Substitutions in a minibinder against UPF0250 protein EV695_4011

The target is the bacterial UPF0250 protein EV695_4011.

Target sequence: MTVQDEETLIEFPCEFPVKVMGAAIPEFHSAVDKIVKTHDPEYNPDQTKQNTSKTGKYVSLTLTIHAKDKPQLDALYQDLTNHELVVWAL

Starting binder sequence: QLYKATRLTVEILLVKELDENGELKWSLKKFEVPIEEVEIESPSPRRDDNFELYDSDDGIYQRFSLEIPNASKKVVEEIIERLYNSILNLVSR

Predicted starting complex, target first:
Amino acid sequence: MTVQDEETLIEFPCEFPVKVMGAAIPEFHSAVDKIVKTHDPEYNPDQTKQNTSKTGKYVSLTLTIHAKDKPQLDALYQDLTNHELVVWAL
Amino acid sequence: QLYKATRLTVEILLVKELDENGELKWSLKKFEVPIEEVEIESPSPRRDDNFELYDSDDGIYQRFSLEIPNASKKVVEEIIERLYNSILNLVSR
Repeated sequence: MTVQDEETLIEFPCEFPVKVMGAAIPEFHSAVDKIVKTHDPEYNPDQTKQNTSKTGKYVSLTLTIHAKDKPQLDALYQDLTNHELVVWAL
Repeated sequence: QLYKATRLTVEILLVKELDENGELKWSLKKFEVPIEEVEIESPSPRRDDNFELYDSDDGIYQRFSLEIPNASKKVVEEIIERLYNSILNLVSR
């Protein structure tokens, strides 16, 4: 990642859509909510969209993150991808 | 108002396979991210709400799009790298 680039054009602050996928169990939702709240105190779970897999075994959450800068987003993704119940975060 | 944006269309196929210890582990079988220029009505990054997510006893297939207004080449490359690293973290555990 370069420190400077006139072409680095995601303007912060912004609402950033983060998608996270995991097992369709309550523990997954609880883990995601806790992680997200740590990084985004303004997180509103009512804005989160959910899609469930055909068999119902997996769920994809699309989170609305109030992103203030890139380091915040990077840290959020790090915590999500490190959690054992998360299949991926995108 | 319309904004020029880069659309990344992500396609992922994960398959569960037995490792040397007899434990089921995820294996990445497909990871492709076609890129195209589009125009969108938002100044902020967007994802589709209705992506493809299909599963079976031993696999997960997902396809979705991310649209980023005014994205530089470096930003696009970072997003793709972050995506890939997230998947690598999964398949390595």

All structures and binding effects here come from computation, not from measurement.

If you tried Gln62Met in the starting binder, what outcome for binding would you anticipate?

Result: Essentially no predicted change. On binder strand 5, Gln62 hydrogen-bonds to target Trp88. Methionine gives up that bond but still touches the ring and adds target Met21, perhaps an even trade. The starting binder remains the reference, the best design so far, on which each candidate is built.

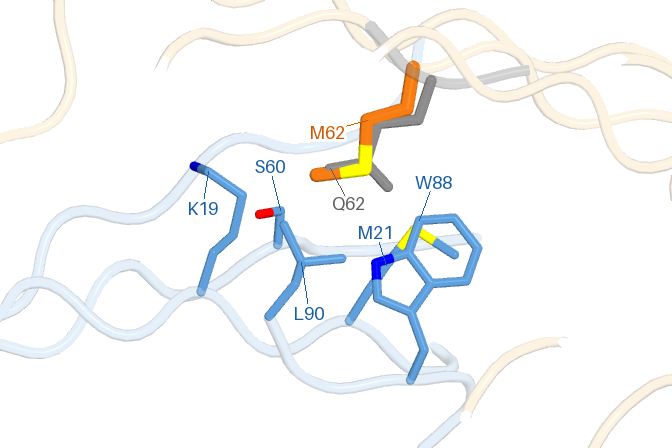
Gln62Met near target Met21 and Trp88, with the old side chain gray, the new one orange and target residues blue. Dashes in these pictures mark polar contacts in a single prediction; a bond that most other predictions lack is treated as absent in the text.

Is Ile60Leu expected to increase the affinity of the binder for the target?

Result: No; no change is expected. Both isomers rest against target Met21 and Tyr58 from strand 5, so either hydrophobic shape seems to serve. Ile60 stays.

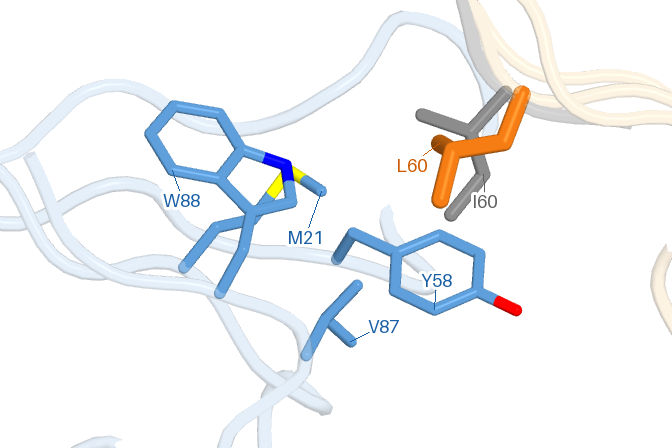
Ile60Leu beside target Met21 and Tyr58.

If Ser72Thr + Arg93Pro went into the binder, would the complex be more or less stable?

Result: About equally stable, as modelled. In the binder's loops, Thr72 trades a hydrogen bond to the target's Glu7 backbone for contact with its Leu9, while Pro93 loses arginine's bonds to the backbone of target His83, Glu84 and Val86. A new salt bridge from binder Arg82 to target Asp74 may compensate. Neither substitution is kept.

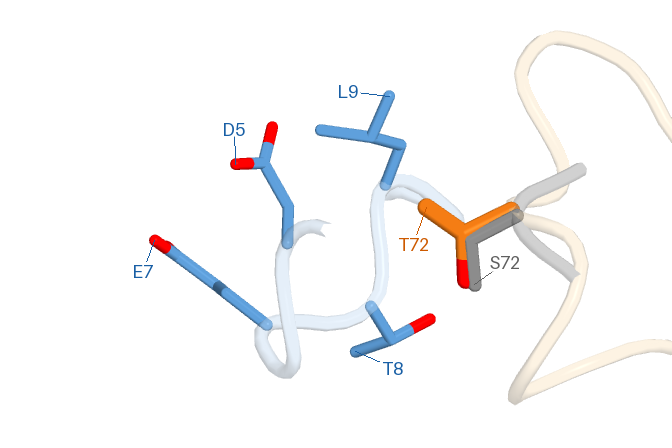
Ser72Thr near target Glu7, Thr8 and Leu9.

Does Pro45Ile + Ser56Phe compromise recognition of the target?

Result: No, predicted recognition is unaffected. Loop residue 45 now reaches target Pro17 as well as Phe16. On strand 4, Phe56 only grazes target Lys57, where serine had a backbone hydrogen bond. Gain and loss may cancel, and the reference stands.

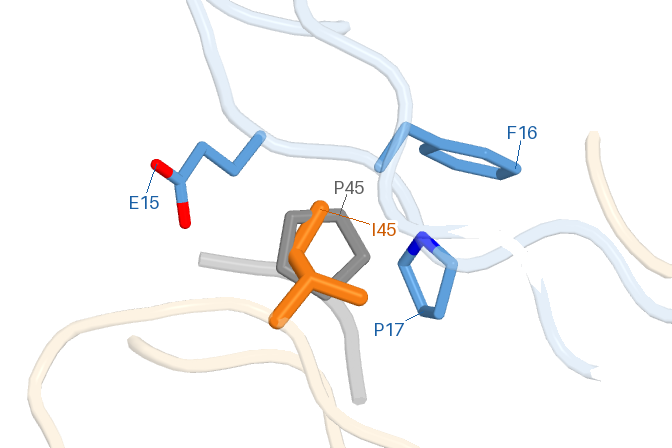
Pro45Ile beside target Glu15, Phe16 and Pro17.

Does Glu20Pro + Asp49Ser give the binder better affinity than the reference has?

Result: No, about equal computed affinity. Neither loop position holds the target firmly before or after. Nearby, binder Pro45 and Arg47 release target Phe16 and Pro17, while binder Arg46 takes up that proline and binder Asp48 pairs with target Lys19. The loop seems to rearrange without net benefit, and the pair is dropped.

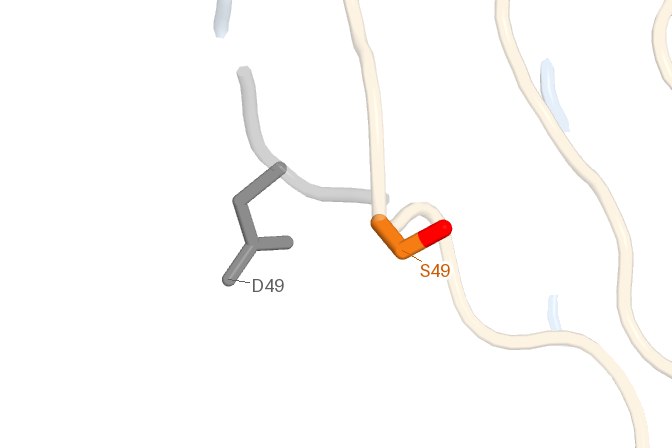
Asp49Ser, with the old binder laid onto the new pose and no target residue close enough to draw.

If you tried Leu90Phe in the binder, what outcome would you anticipate?

Result: A predicted improvement. Near the end of helix 1, both side chains lean on target Val87. The partner is unchanged, so the contacts alone do not explain the gain, though the larger ring may cover the valine more fully. This candidate becomes the reference.

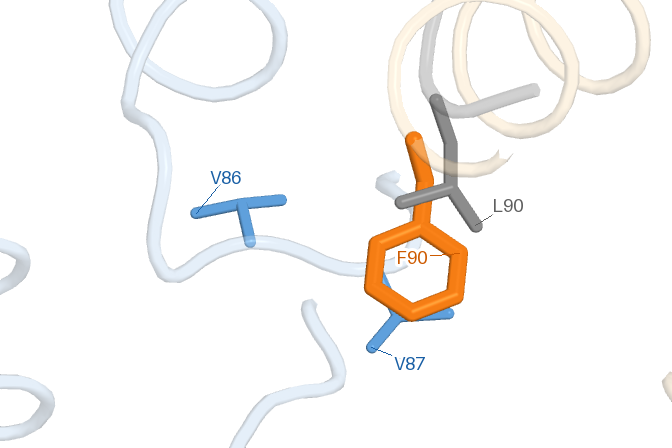
Binder Leu90Phe beside target Val86 and Val87.

Is Leu53Arg + Phe90Ser expected to increase affinity?

Result: No; a large decrease is expected. On strand 4, Leu53 touches target Ser53 and Val59, whereas arginine turns to target Asn51, and binder Phe51 loses contacts. Ser90 still meets target Val87 and bonds to its backbone, but offers far less nonpolar surface. Losing either hydrophobic side chain could be responsible, and both are retained in the reference.

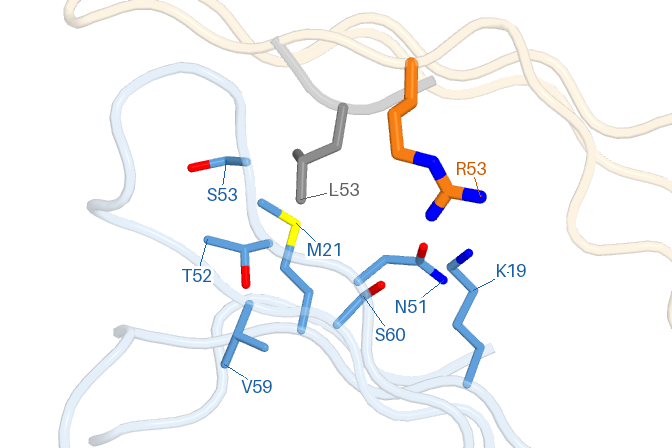
Leu53Arg among target Asn51, Ser53 and Val59.

If Pro45Ile alone went into the binder, would the complex be more or less stable?

Result: About equally stable in the prediction. Isoleucine keeps target Phe16 and adds target Ile10 and Pro17, yet the wider contact brings no evident benefit. Pro45 stays.

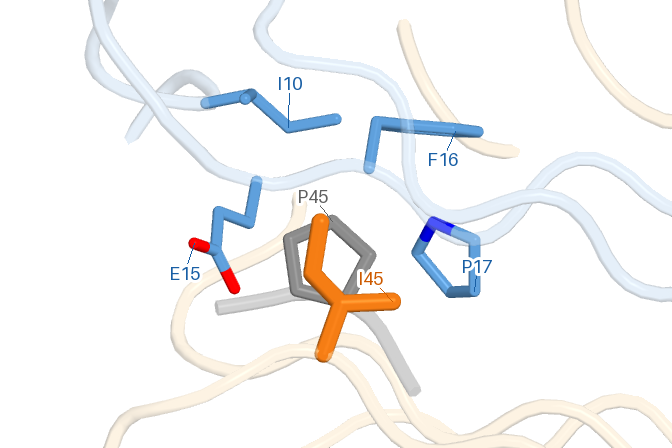
Pro45Ile with target Ile10, Phe16 and Pro17.

Does Ser72Lys + Phe90Trp compromise recognition of the target?

Result: No, modelled recognition is unaffected. Serine only skims the target, whereas Lys72 forms a salt bridge with target Asp5, possibly worth little so near a chain end. Trp90 covers target Val87 as phenylalanine does, suggesting that a still larger ring adds little. Neither is carried forward.

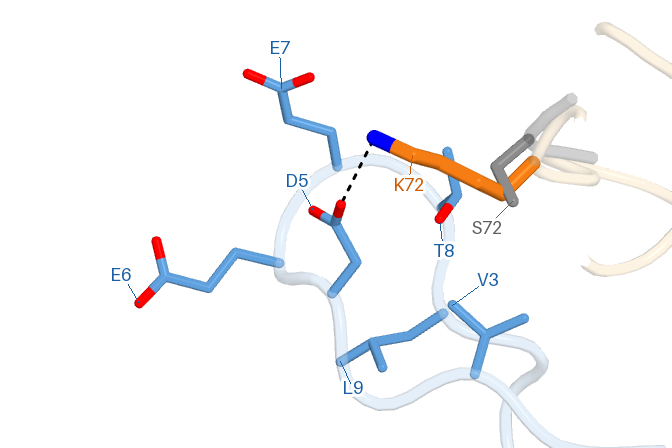
Ser72Lys near target Asp5, Glu7 and Leu9.

Does Ser86Val give better affinity than the reference has?

Result: No, about equal predicted affinity. This helix position exchanges target Thr81 and Trp88 for target Leu90. Other binder residues both gain and lose contact with that tryptophan, which looks like packing redistributed without being improved. Ser86 stays.

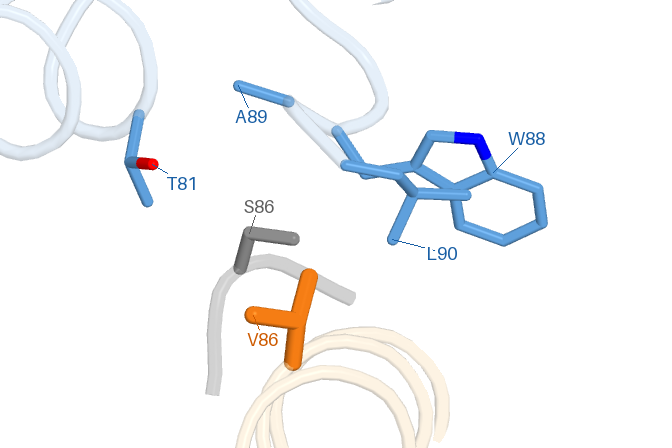
Ser86Val among target Thr81, Trp88 and Leu90.

If you tried Asp55Tyr + Gln62Val, what outcome for binding would you anticipate?

Result: A large predicted decline. In the reference, Asp55 on strand 4 hydrogen-bonds to target Ser53 and Thr55 and to the backbone of target Lys54 and Thr55, while Gln62 bonds to target Trp88. The candidate cannot be placed reliably on the target, so its contacts are unknown, and it is dropped. Bulky tyrosine probably cannot reproduce the aspartate's network, but valine may share the blame.

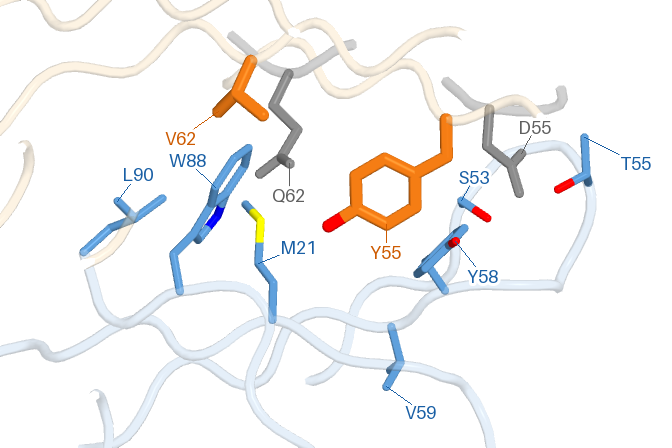
Asp55Tyr + Gln62Val with target Ser53, Thr55, Tyr58 and Trp88.

Is Arg82Val expected to increase affinity?

Result: No; a decrease is expected. Arg82 stretches from the helix to lie against target Tyr77. Valine, apparently too short, makes no lasting contact, and binder Ile60 and Ile68 also lose target Met21 and Ile10, respectively. Arg82 stays.

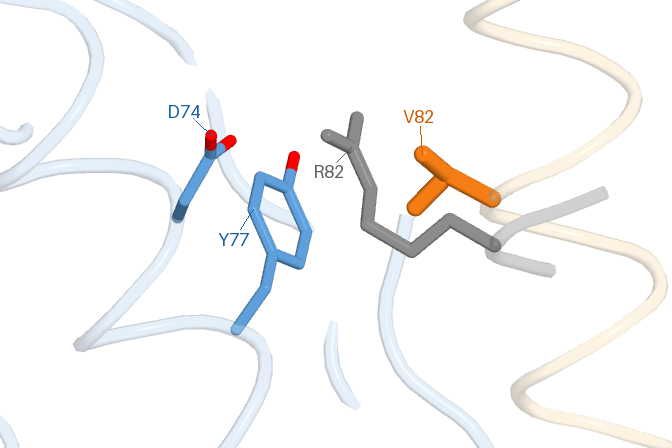
Arg82Val near target Asp74 and Tyr77.

If Arg47Glu went into the binder, would the complex be more or less stable?

Result: About equally stable, as computed. Loop residue Arg47 bonds to the backbone of target Pro17 and Leu90 and lies beside the positive target Lys19. Glutamate loses those bonds but forms a salt bridge with the lysine, so a positive charge seems unnecessary here. The reference is unchanged.

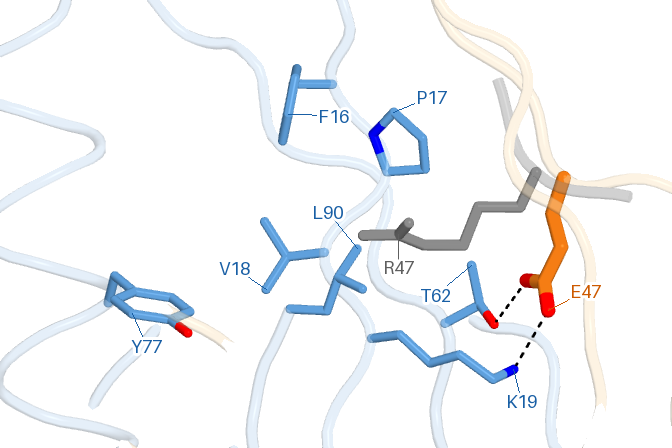
Arg47Glu among target Pro17, Lys19 and Leu90.

Does Arg47Phe compromise recognition of the target?

Result: No, predicted recognition improves greatly. The ring forfeits arginine's hydrogen bonds but keeps target Pro17, Lys19 and Leu90 and adds target Val18 and Thr62. Since the two charged residues perform alike, this patch appears to reward nonpolar coverage more than charge. Binder Arg82 also gains a hydrogen bond to target Tyr77. Phe47 joins the reference.

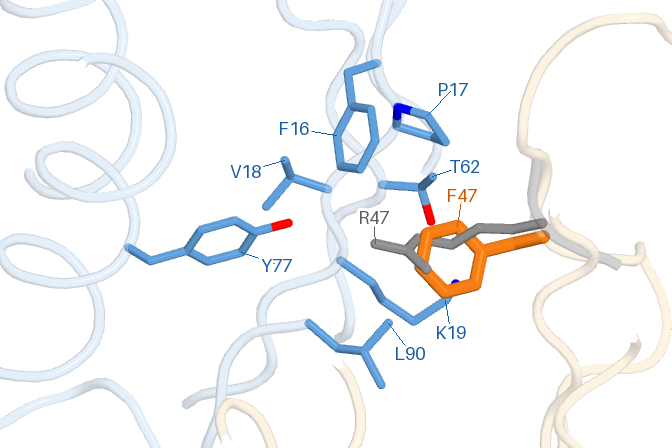
Arg47Phe among target Pro17, Val18, Lys19, Thr62 and Leu90.

Does Leu53Ala + Leu83Glu give better affinity than the reference has?

Result: No, far poorer predicted affinity. Ala53 preserves a backbone hydrogen bond with target Lys54 but no longer reaches target Tyr58 and Val59. On the helix, Glu83 meets target Trp88 and Leu90 just as leucine does, probably pressing a charge against nonpolar surface. The two costs cannot be separated, and neither substitution is kept.

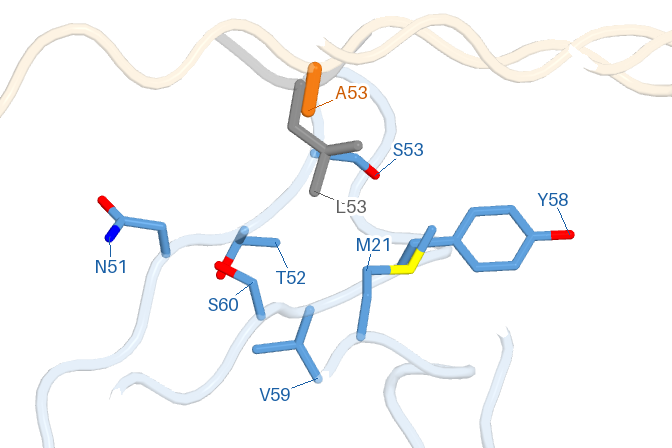
Leu53Ala near target Ser53, Tyr58 and Val59.

If you tried Ile12Tyr, what outcome would you anticipate?

Result: A predicted decline. On strand 1, tyrosine retains isoleucine's contact with target Trp88 and adds a hydrogen bond to it. However, binder Phe47, Leu53 and Gln62 lose target Thr62, Val59 and Met21, respectively, as though the bulkier residue shifts the fit elsewhere. Ile12 stays.

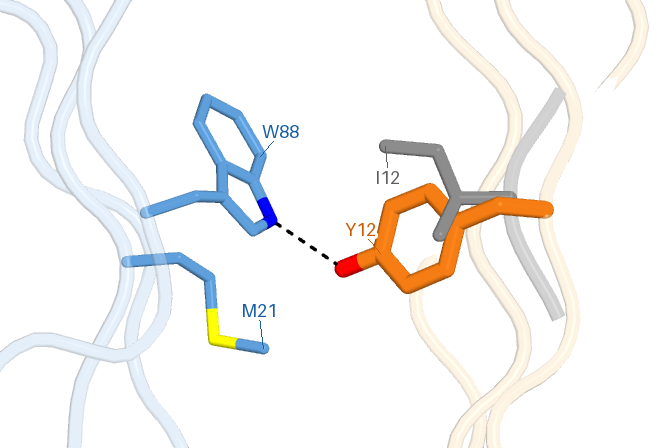
Ile12Tyr beside target Met21 and Trp88.

Is Val10Phe + Phe51Glu expected to increase affinity?

Result: Yes, an increase is expected. On strand 1, Phe10 settles against target Leu90, which valine hardly reaches. In a loop, Glu51 turns phenylalanine's packing against target Lys19 and Ser60 into a salt bridge and a hydrogen bond, while still touching target Asn51. Both changes look chemically suitable, though neither is tested alone. Both enter the reference.

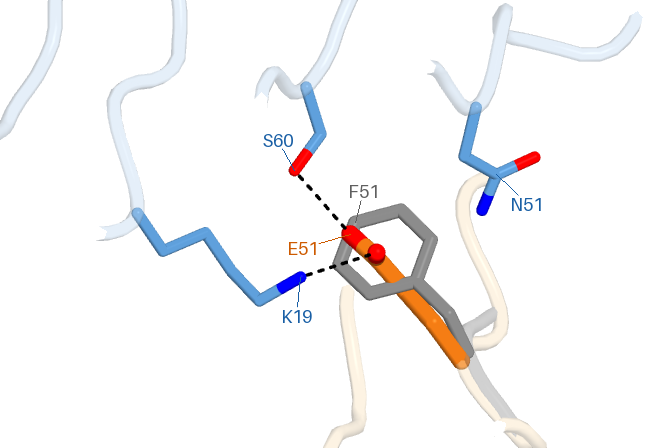
Phe51Glu with target Lys19, Asn51 and Ser60.

If Phe64Tyr + Asn70Ser went into the binder, would the complex be more or less stable?

Result: Less stable, as modelled. On strand 5, Tyr64 keeps target Lys19 and Leu90 but loses target Trp88. Loop position 70 only brushes target Leu9 either way. A hydroxyl in nonpolar surroundings is the likelier cause, although the pairing leaves that unproven. The reference stands.

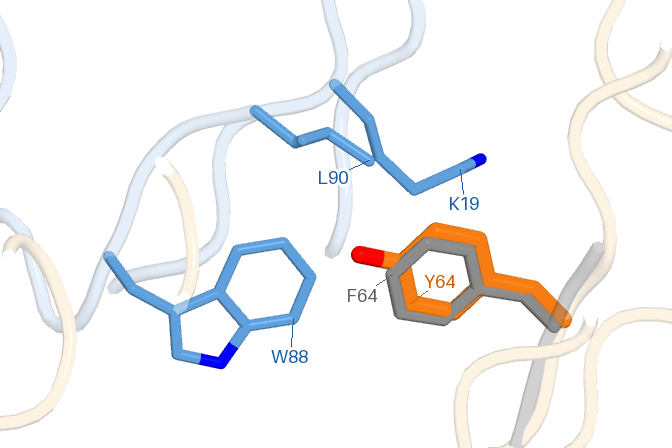
Phe64Tyr among target Lys19, Trp88 and Leu90.

Does Gln62Tyr compromise recognition of the target?

Result: No, predicted recognition is unaffected. Tyrosine spreads over target Lys19, Met21, Ser60 and Trp88, and its hydrogen bond goes to the serine instead of the tryptophan. Binder Glu51 meanwhile switches its own bond from target Ser60 to Asn51, so the changes may balance. Gln62 stays.

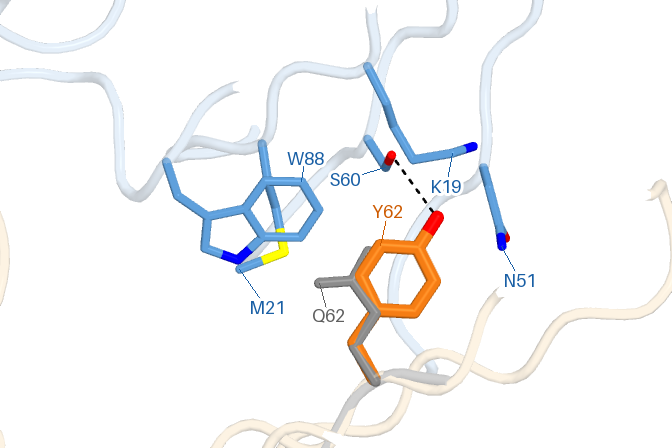
Gln62Tyr among target Lys19, Met21, Ser60 and Trp88.

The best design overall carries Val10Phe + Arg47Phe + Phe51Glu + Leu90Phe. It is predicted to bind far better than the starting binder, with a confidently modelled interface.

Final binder sequence: QLYKATRLTFEILLVKELDENGELKWSLKKFEVPIEEVEIESPSPRFDDNEELYDSDDGIYQRFSLEIPNASKKVVEEIIERLYNSILNFVSR

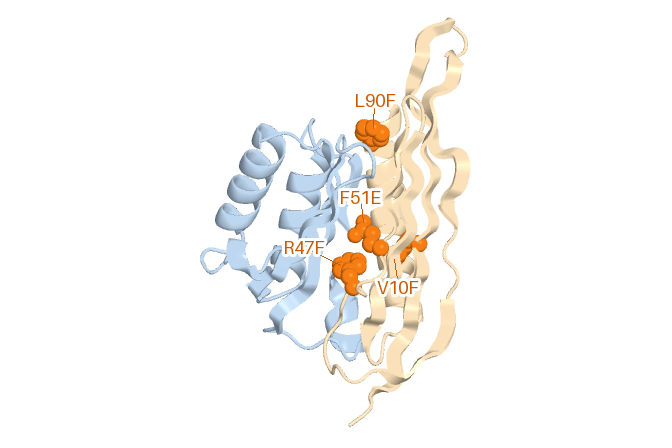
The final complex, with the target pale blue, the binder pale orange and side chains that differ from the start as orange spheres.

The predictions favor a binder that surrounds target Val87, Trp88 and Leu90 with nonpolar side chains: phenylalanine at binder positions 10 and 64, isoleucine at 12, leucine at 83 and an aromatic ring at 90. The clearest single gain comes from phenylalanine at 47, over target Pro17, Val18 and Lys19. The favored design also has Leu53 against target Val59, Glu51 paired with target Lys19, Asp55 bonded to the target's Ser53 to Thr55 loop, and the long Arg82 reaching target Tyr77.

Binder positions 45, 60, 72 and 86 tolerate the alternatives tried without predicted gain, and 62 accepts methionine or tyrosine, so added contacts alone promise little. The predictions disfavor tyrosine at 12 and valine at 82. With less certainty, because these come in pairs, they also argue against alanine or arginine at 53, tyrosine at 55 or 64, glutamate at 83 and serine at 90.